The target is endoribonuclease YbeY from the Parcubacteria group.

Target sequence: MDNKEFCTIKNETKGKLPSLPFVSIKEKILGKKYDLSIIFLKEKDQKKINRKYRGKNKSTNILSFPLEKLSGEITFDPQKVKKDAPLFKMRYREFLKLLFIHGCLHLKGFEHSSRMEKEEQKFMKMFS

Starting nanobody, with both chains numbered sequentially: EVQLVESGGGLVQAGGSLRLSCVASGIGYEFWITAWYRQPPGNERDWVATIFSGMTAYADSVKGRFTVSRDNAKNTLYLQMNSLEPEDTATYYCWDREDDIWGQGTLVTVSS

Here is the predicted structure of the unmutated complex.
């Protein structure tokens, strides 16, 4: 019966997305009924959102927005993610996975804490 | 309006330890991707370590001896430096990736 899609992925950039199990990760962290919208944006569009919501006139690699109790949105600037990945000695795909897990945990209601960090590492291993 | 201030540098003998701190100030500031860099006398700044949440990466020259960490409640980034060598002599800077903000640095001198 579950014909409703609870995880949508939209790519508004020209590049291909890495093959990540977005749906599986989202379901494991947020649950199957959480309605998550994932959008990959050009730098200019991510910059606009970051300026509106955080007052910063620059793009950023990820933003996450709780919308309703069981819905939210995650936006990425994939070029920024690629640029930042070497700072962690990670490939683009691996760093994007880390950011996505981080975003999902934030939407679940975690604050930045040692508990959130432990959850991040757990899910990074689970989806390695 | 966001400022990063490093402290904890000083003179230490080879084999010794120091703990550097980087305190961030500014309304609503939260650490995101942050890093430590160092500038040896007469040289360019070299990357030392990066931290994002609980994930860290280190330059090969310091791996196993240095540990980066942070306390988000205190808005403080730390660099624990053990088994110091004269080659670790440098001015150490913290860096905020998002706003491209650097602290003013703290000098570490390791004598033999």
């Amino acid at each position: 019966m579950d014909n409703k899609e609870f995880c949508t992925i939209k790519n508004e950039t020209k590049g291909k997305l890495p093959s990540l199990p977005f749906v599986s990760i989202k379901e494991k962290i947020l649950g199957k009924k959480y309605d998550l919208s994932i959008i990959f944006l050009k730098e200019k569009d991510q910059k606009k959102i970051n300026r509106k919501y955080r007052g910063k006139n620059k793009s950023t690699n990820i933003l996450s927005f709780p919308l309703e109790k069981l819905s939210g949105e995650i936006t990425f600037d994939p070029q920024k993610v690629k640029k930042d990945a070497p700072l962690f000695k990670m490939r683009y795909r691996e760093f994007l996975k880390l950011l996505f897990i981080h975003g999902c945990l934030h939407l679940k209601g975690f604050e930045h804490s040692s508990r959130m960090e432990k959850e991040e590492q757990k899910f990074m291993k689970m989806f390695s | 309006e966001v400022q990063l201030v490093e402290s904890g540098g000083g003179l230490v003998q080879a084999g010794g330890s120091l703990r550097l701190s980087c305190v961030a100030s500014g309304i609503g500031y939260e650490f995101w991707i942050t890093a430590w860099y160092r500038q040896p006398p007469g040289n360019e700044r070299d990357w030392v370590a990066t931290i994002f949440s609980g994930m860290t990466a280190y330059a090969d020259s310091v791996k196993g001896r240095f540990t980066v960490s942070r306390d988000n409640a205190k808005n403080t980034l730390y660099l624990q430096m053990n088994s110091l060598e004269p080659e670790d002599t440098a001015t150490y800077y913290c860096w905020d990736r998002e706003d491209d903000i650097w602290g003013q640095g703290t000098l570490v001198t390791v004598s033999s």

All structures and binding effects here are computed predictions, not experimental measurements.

Does tyrosine in place of Arg97, in the binder's CDR3, do anything to predicted binding? Yes, it weakens it. Tyrosine hydrogen-bonds to the target's Asn61 and Asp84 but cannot keep arginine's salt bridge to Asp84. The pose also shifts, pulling the binder's Thr50 off the target's Leu87, and these losses probably outweigh the gains.

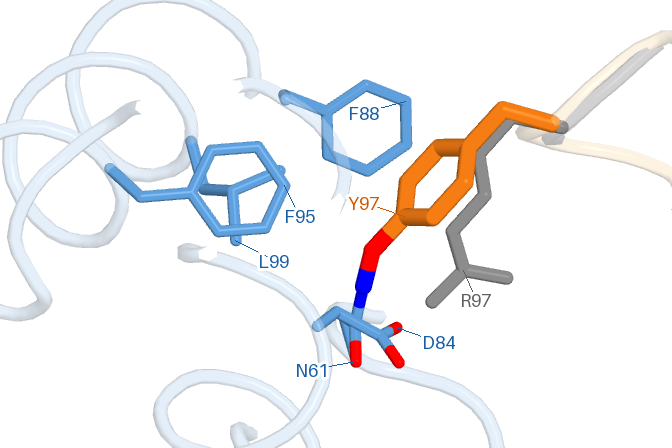
Tyrosine (orange) replaces Arg97 (gray, old binder overlaid on the new pose) near the target's Asn61, Asp84 and Phe88 (blue). Each close-up shows one of several predicted models, with close polar atoms joined by dashes; the description keeps to bonds found in a majority of the models.

With glutamate in place of Gly54 in CDR2, is the mutant predicted to bind less or more avidly? Far less avidly. Glycine's backbone hydrogen-bonded to the target's Gln121, whereas the mutant has no reliable pose. The added negative charge may be repelled by the target's nearby Glu117 and Glu120.

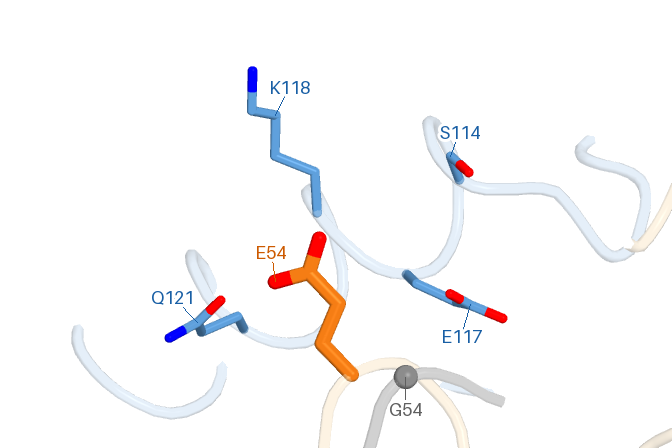
Glutamate replaces Gly54 near the target's Glu117, Lys118 and Gln121.

Suppose the binder had phenylalanine in place of both Trp32 (CDR1) and Tyr58 (CDR2), and leucine in place of Arg97. Would predicted binding be poorer? Yes, poorer. Position 32 loses its hydrogen bond to the target's Asn61, position 58 its backbone bond to Lys89, and position 97 its salt bridge to Asp84. Any of these could be responsible.

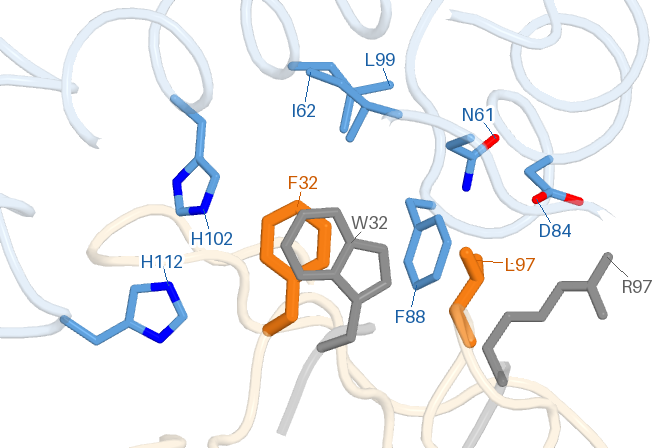
Phenylalanine at 32 and leucine at 97 are shown with the target's Asn61, Asp84, Phe88 and His102.

Does glycine in place of Ser53, in CDR2, affect predicted binding? Yes, it weakens it. Serine hydrogen-bonds to the target's Glu120, while glycine only grazes Glu117 and Glu120. Losing that polar anchor is the likely cost.

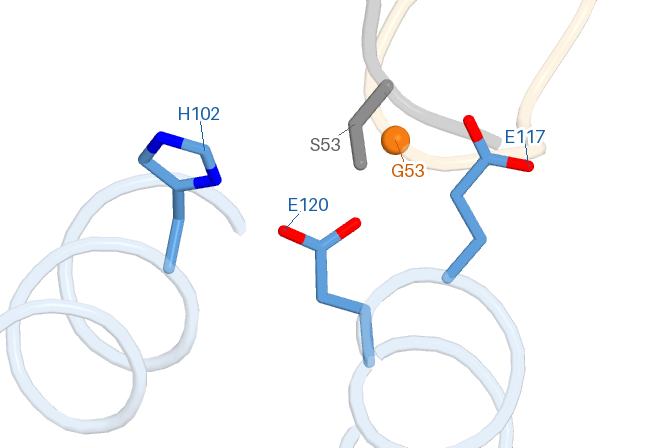
Glycine replaces Ser53 near the target's Glu117 and Glu120.

Is a mutant with tryptophan in place of Phe52, arginine in place of Ser53 and tyrosine in place of Trp95 expected to bind less or more avidly? Far less avidly. Phe52 in CDR2 lay against the target's Phe88, Leu98, Leu99 and His102, and Trp95 in CDR3 against Leu87. Larger residues at 52 and 53 may crowd the site, but no dependable pose emerges and no single substitution can be blamed.

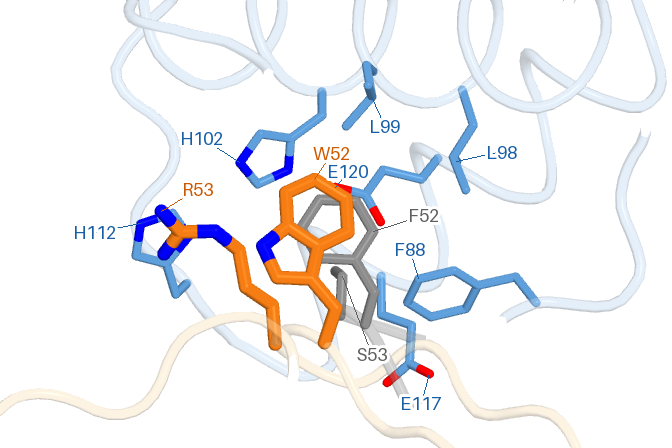
Tryptophan at 52 and arginine at 53 are shown with the target's Phe88, Leu98, His102 and Glu120.

Suppose asparagine stood in place of Glu98 in CDR3. Would the modelled binding suffer? Yes, it would. Both residues hydrogen-bond to the target's Thr60, so the contacts do not explain the drop. The negative charge may help near this lysine-rich surface.

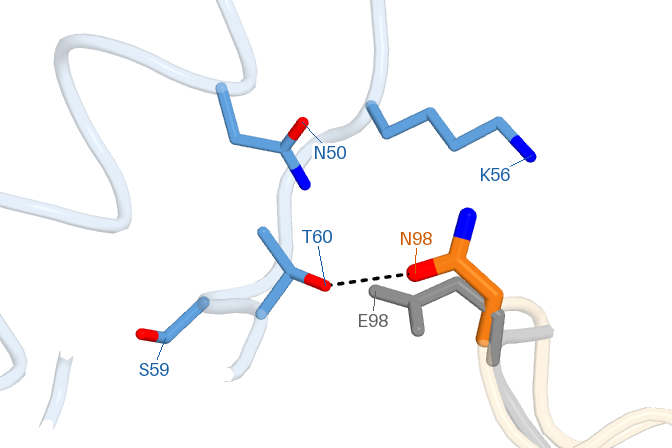
Asparagine replaces Glu98 near the target's Lys56 and Thr60.

Does serine in place of Ala57, in CDR2, change predicted binding? Yes, it weakens it greatly, leaving no trustworthy pose. Alanine's methyl group rests on the target's Phe88, where a hydroxyl might be buried without a partner.

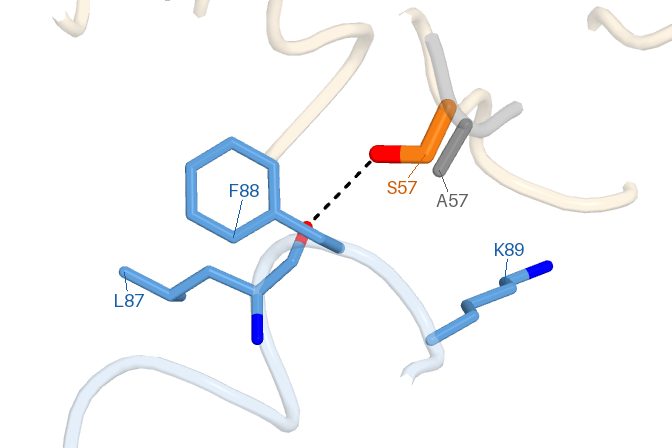
Serine replaces Ala57 beside the target's Leu87, Phe88 and Lys89.

And with proline in place of Ala57, is the binder predicted to hold on less or more avidly? Far less avidly. Proline still touches the target's Phe88, but the binder's Gly54 loses its backbone bond to Gln121. The rigid ring may distort CDR2, so being nonpolar seems insufficient here.

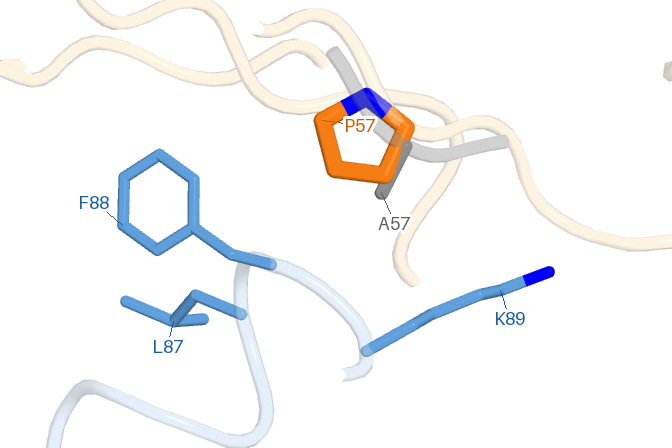
Proline replaces Ala57 beside the target's Leu87, Phe88 and Lys89.

Suppose serine were in place of Gly54. Would predicted binding be poorer? No, better. Where glycine offered only a backbone bond to the target's Gln121, serine hydrogen-bonds to Glu120 and Gln121 and nestles against Glu117. A small, neutral hydrogen-bond donor appears to suit this acidic patch as glutamate did not. This mutant becomes the best design so far.

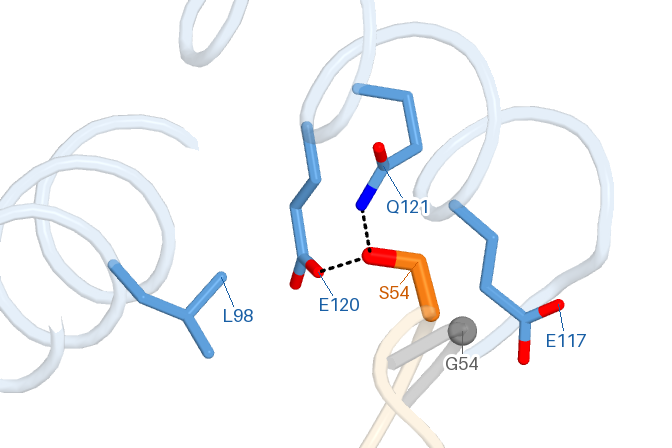
Serine replaces Gly54 among the target's Glu117, Glu120 and Gln121.

Do histidine in place of Trp32, glutamine in place of Phe52 and isoleucine in place of Met55 (CDR2) together alter predicted binding? Yes, they strengthen it. The pose shifts: His32 hydrogen-bonds to the target's Lys56, Gln52 takes over the bond to Asn61, and Ile55 covers Phe88, Leu98 and His102, much as Phe52 did. The binder's Ile27 and Phe31 also reach the target's Lys56 and Arg54, while its Ser53 leaves Glu120 for His112. The credit cannot be divided, and all three substitutions are carried forward.

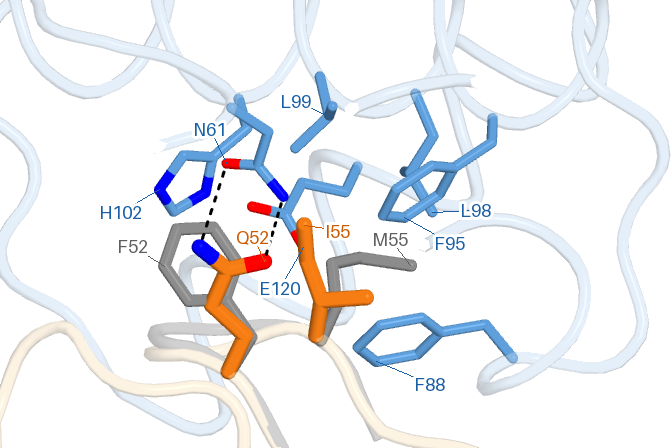
Isoleucine at 55 and glutamine at 52, with the old binder overlaid on the new pose, are shown near the target's Asn61, Phe88, Leu98 and His102.

Compared with the best design so far, is a mutant with aspartate in place of Thr50, in CDR2, predicted to bind less or more avidly? Far less avidly, and without a credible pose. Threonine hydrogen-bonds to the backbone of the target's Leu87 and lies against Leu87 and Phe88. Burying a charge there is probably costly.

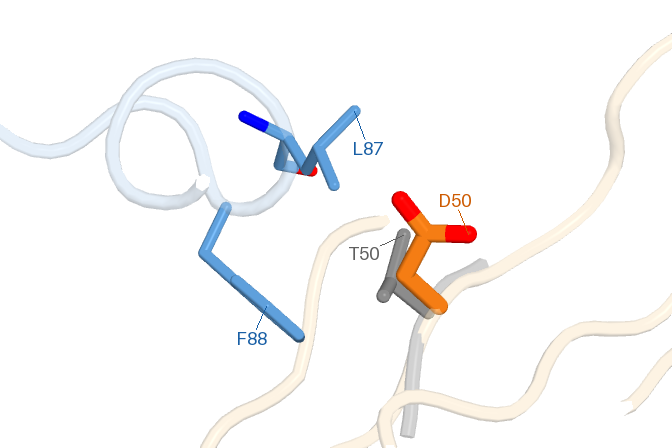
Aspartate replaces Thr50 beside the target's Leu87 and Phe88.

Suppose CDR1 carried methionine in place of Ile27, tyrosine in place of Phe31 and leucine in place of Ile33. Would the binder be expected to do worse? Yes, much worse. All three keep their contacts, with Tyr31 adding the target's His112 and Leu33 adding Leu87. Elsewhere the binder's Glu98 loses a salt bridge to Lys80 and its Asp60 gains one to Lys89, which hardly explains so large a drop.

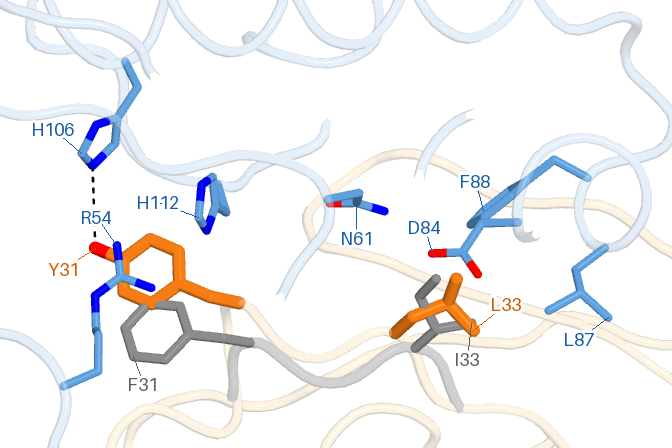
Leucine at 33 and tyrosine at 31 are shown with the target's Arg54, Leu87, Phe88 and His112.

Does glutamate in place of Ser53 do anything to predicted binding? Yes, it strengthens it. In the shifted pose, serine merely rested on the target's His112. Glutamate forms a salt bridge with the target's Arg54 and hydrogen-bonds to His102, His106 and His112, a cluster that seems well suited to a carboxylate. The substitution joins the best design so far.

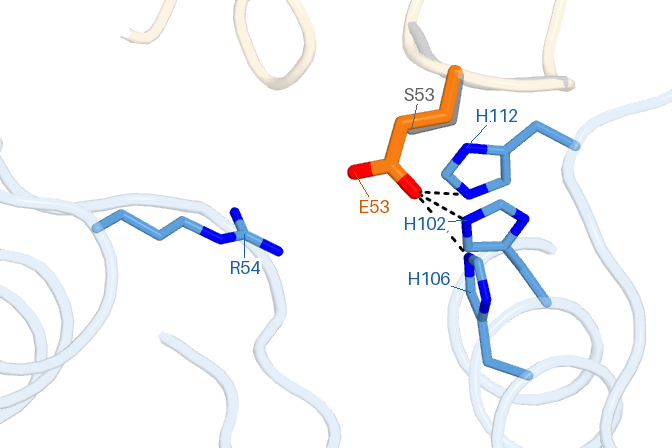
Glutamate replaces Ser53 among the target's Arg54, His102, His106 and His112.

With asparagine in place of Thr56, in CDR2, is the mutant predicted to bind less or more avidly? About equally avidly. Either side chain hydrogen-bonds to the target's Glu117, which may be all this position needs. Threonine stays.

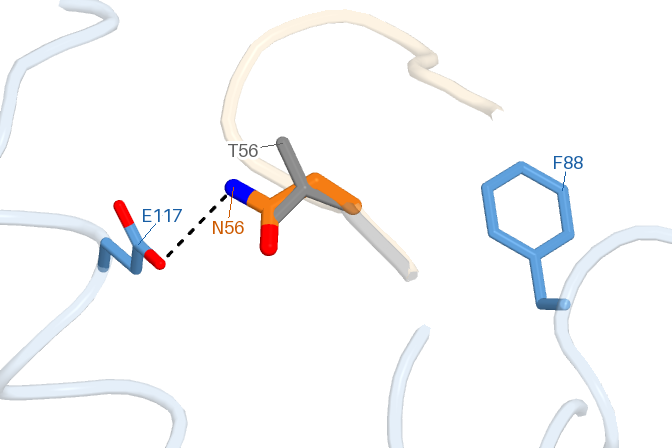
Asparagine replaces Thr56 near the target's Phe88 and Glu117.

Suppose the binder had tyrosine in place of Phe31, valine in place of Ile55 and arginine in place of Asp99 (CDR3). Would predicted binding be poorer? Yes, poorer. Tyr31 and Val55 keep the same partners, but Arg99 brings positive charge close to the target's Lys56, which aspartate only brushed. The binder's Ile27 and His32 each lose a contact with that lysine. Repulsion is plausible, though untested on its own.

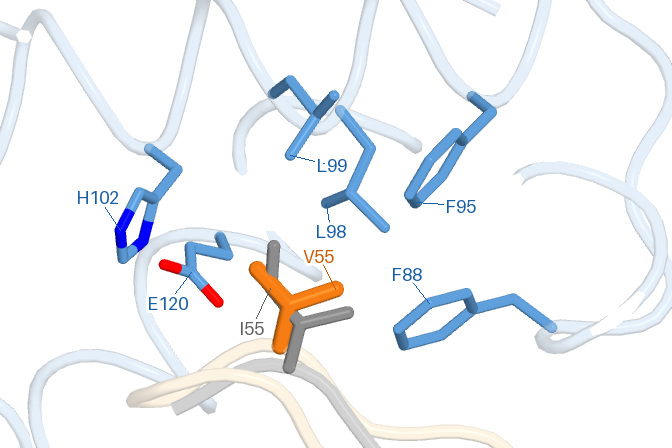
Valine replaces Ile55 near the target's Phe88, Leu98 and His102.

Does arginine in place of the binder's Ser54 affect predicted binding? Yes, it weakens it. Arginine gains a salt bridge to the target's Glu117 and a bond to the backbone of Ser113, but gives up serine's hydrogen bonds to His102 and Glu120. The binder's Thr56 also loses its bond to Glu117. A short polar side chain seems to fit better than a long one of either charge.

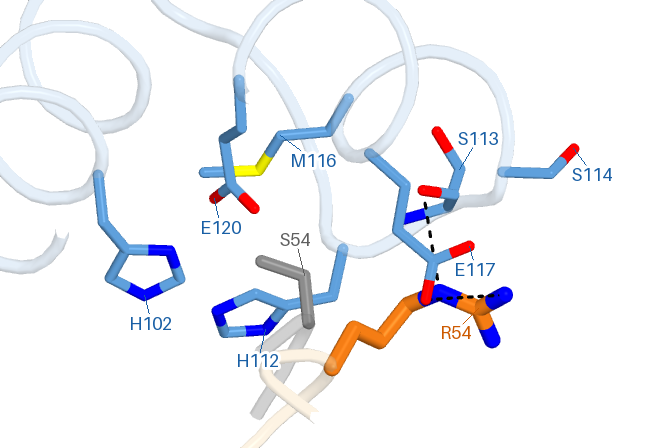
Arginine replaces Ser54 near the target's His102, Ser113, Glu117 and Glu120.

The best design overall carries His32, Gln52, Glu53, Ser54 and Ile55. It has a confidently modelled interface and is predicted to bind far better than the starting nanobody.

Final sequence: EVQLVESGGGLVQAGGSLRLSCVASGIGYEFHITAWYRQPPGNERDWVATIQESITAYADSVKGRFTVSRDNAKNTLYLQMNSLEPEDTATYYCWDREDDIWGQGTLVTVSS

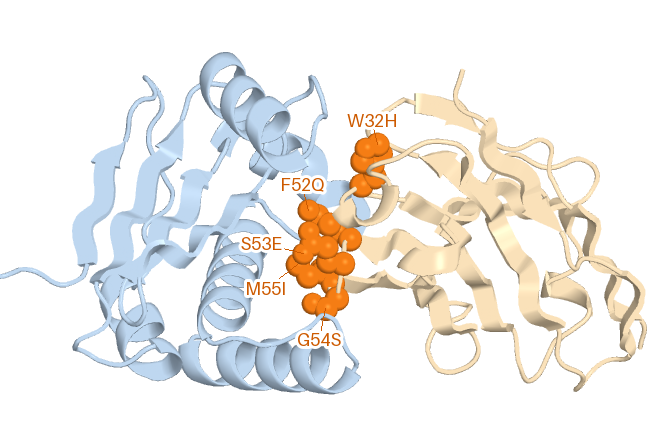
The final complex shows the target in pale blue and the binder in pale orange, with side chains that differ from the start as orange spheres.

For this target, the predictions favor a binder whose CDR2 carries much of the interface. The target's Leu87, Phe88 and Leu98 take compact, uncharged side chains, here Thr50, Ile55 and Ala57, backed by Ile33 and Trp95. Its histidine cluster and Arg54 favor glutamate at binder position 53, with a small hydroxyl at 54 and a neutral hydrogen-bond donor at 56. Around these, the binder's His32 and Gln52, tested only together with Ile55, bond to the target's Lys56 and Asn61, while its Arg97 and Glu98 pair with Asp84 and Lys80.

The predictions disfavor aspartate at binder position 50, serine or proline at 57, long charged residues at 54, and removing the charge at 97 or 98. More tentatively, they argue against extra bulk at 52 and positive charge near the target's Lys56.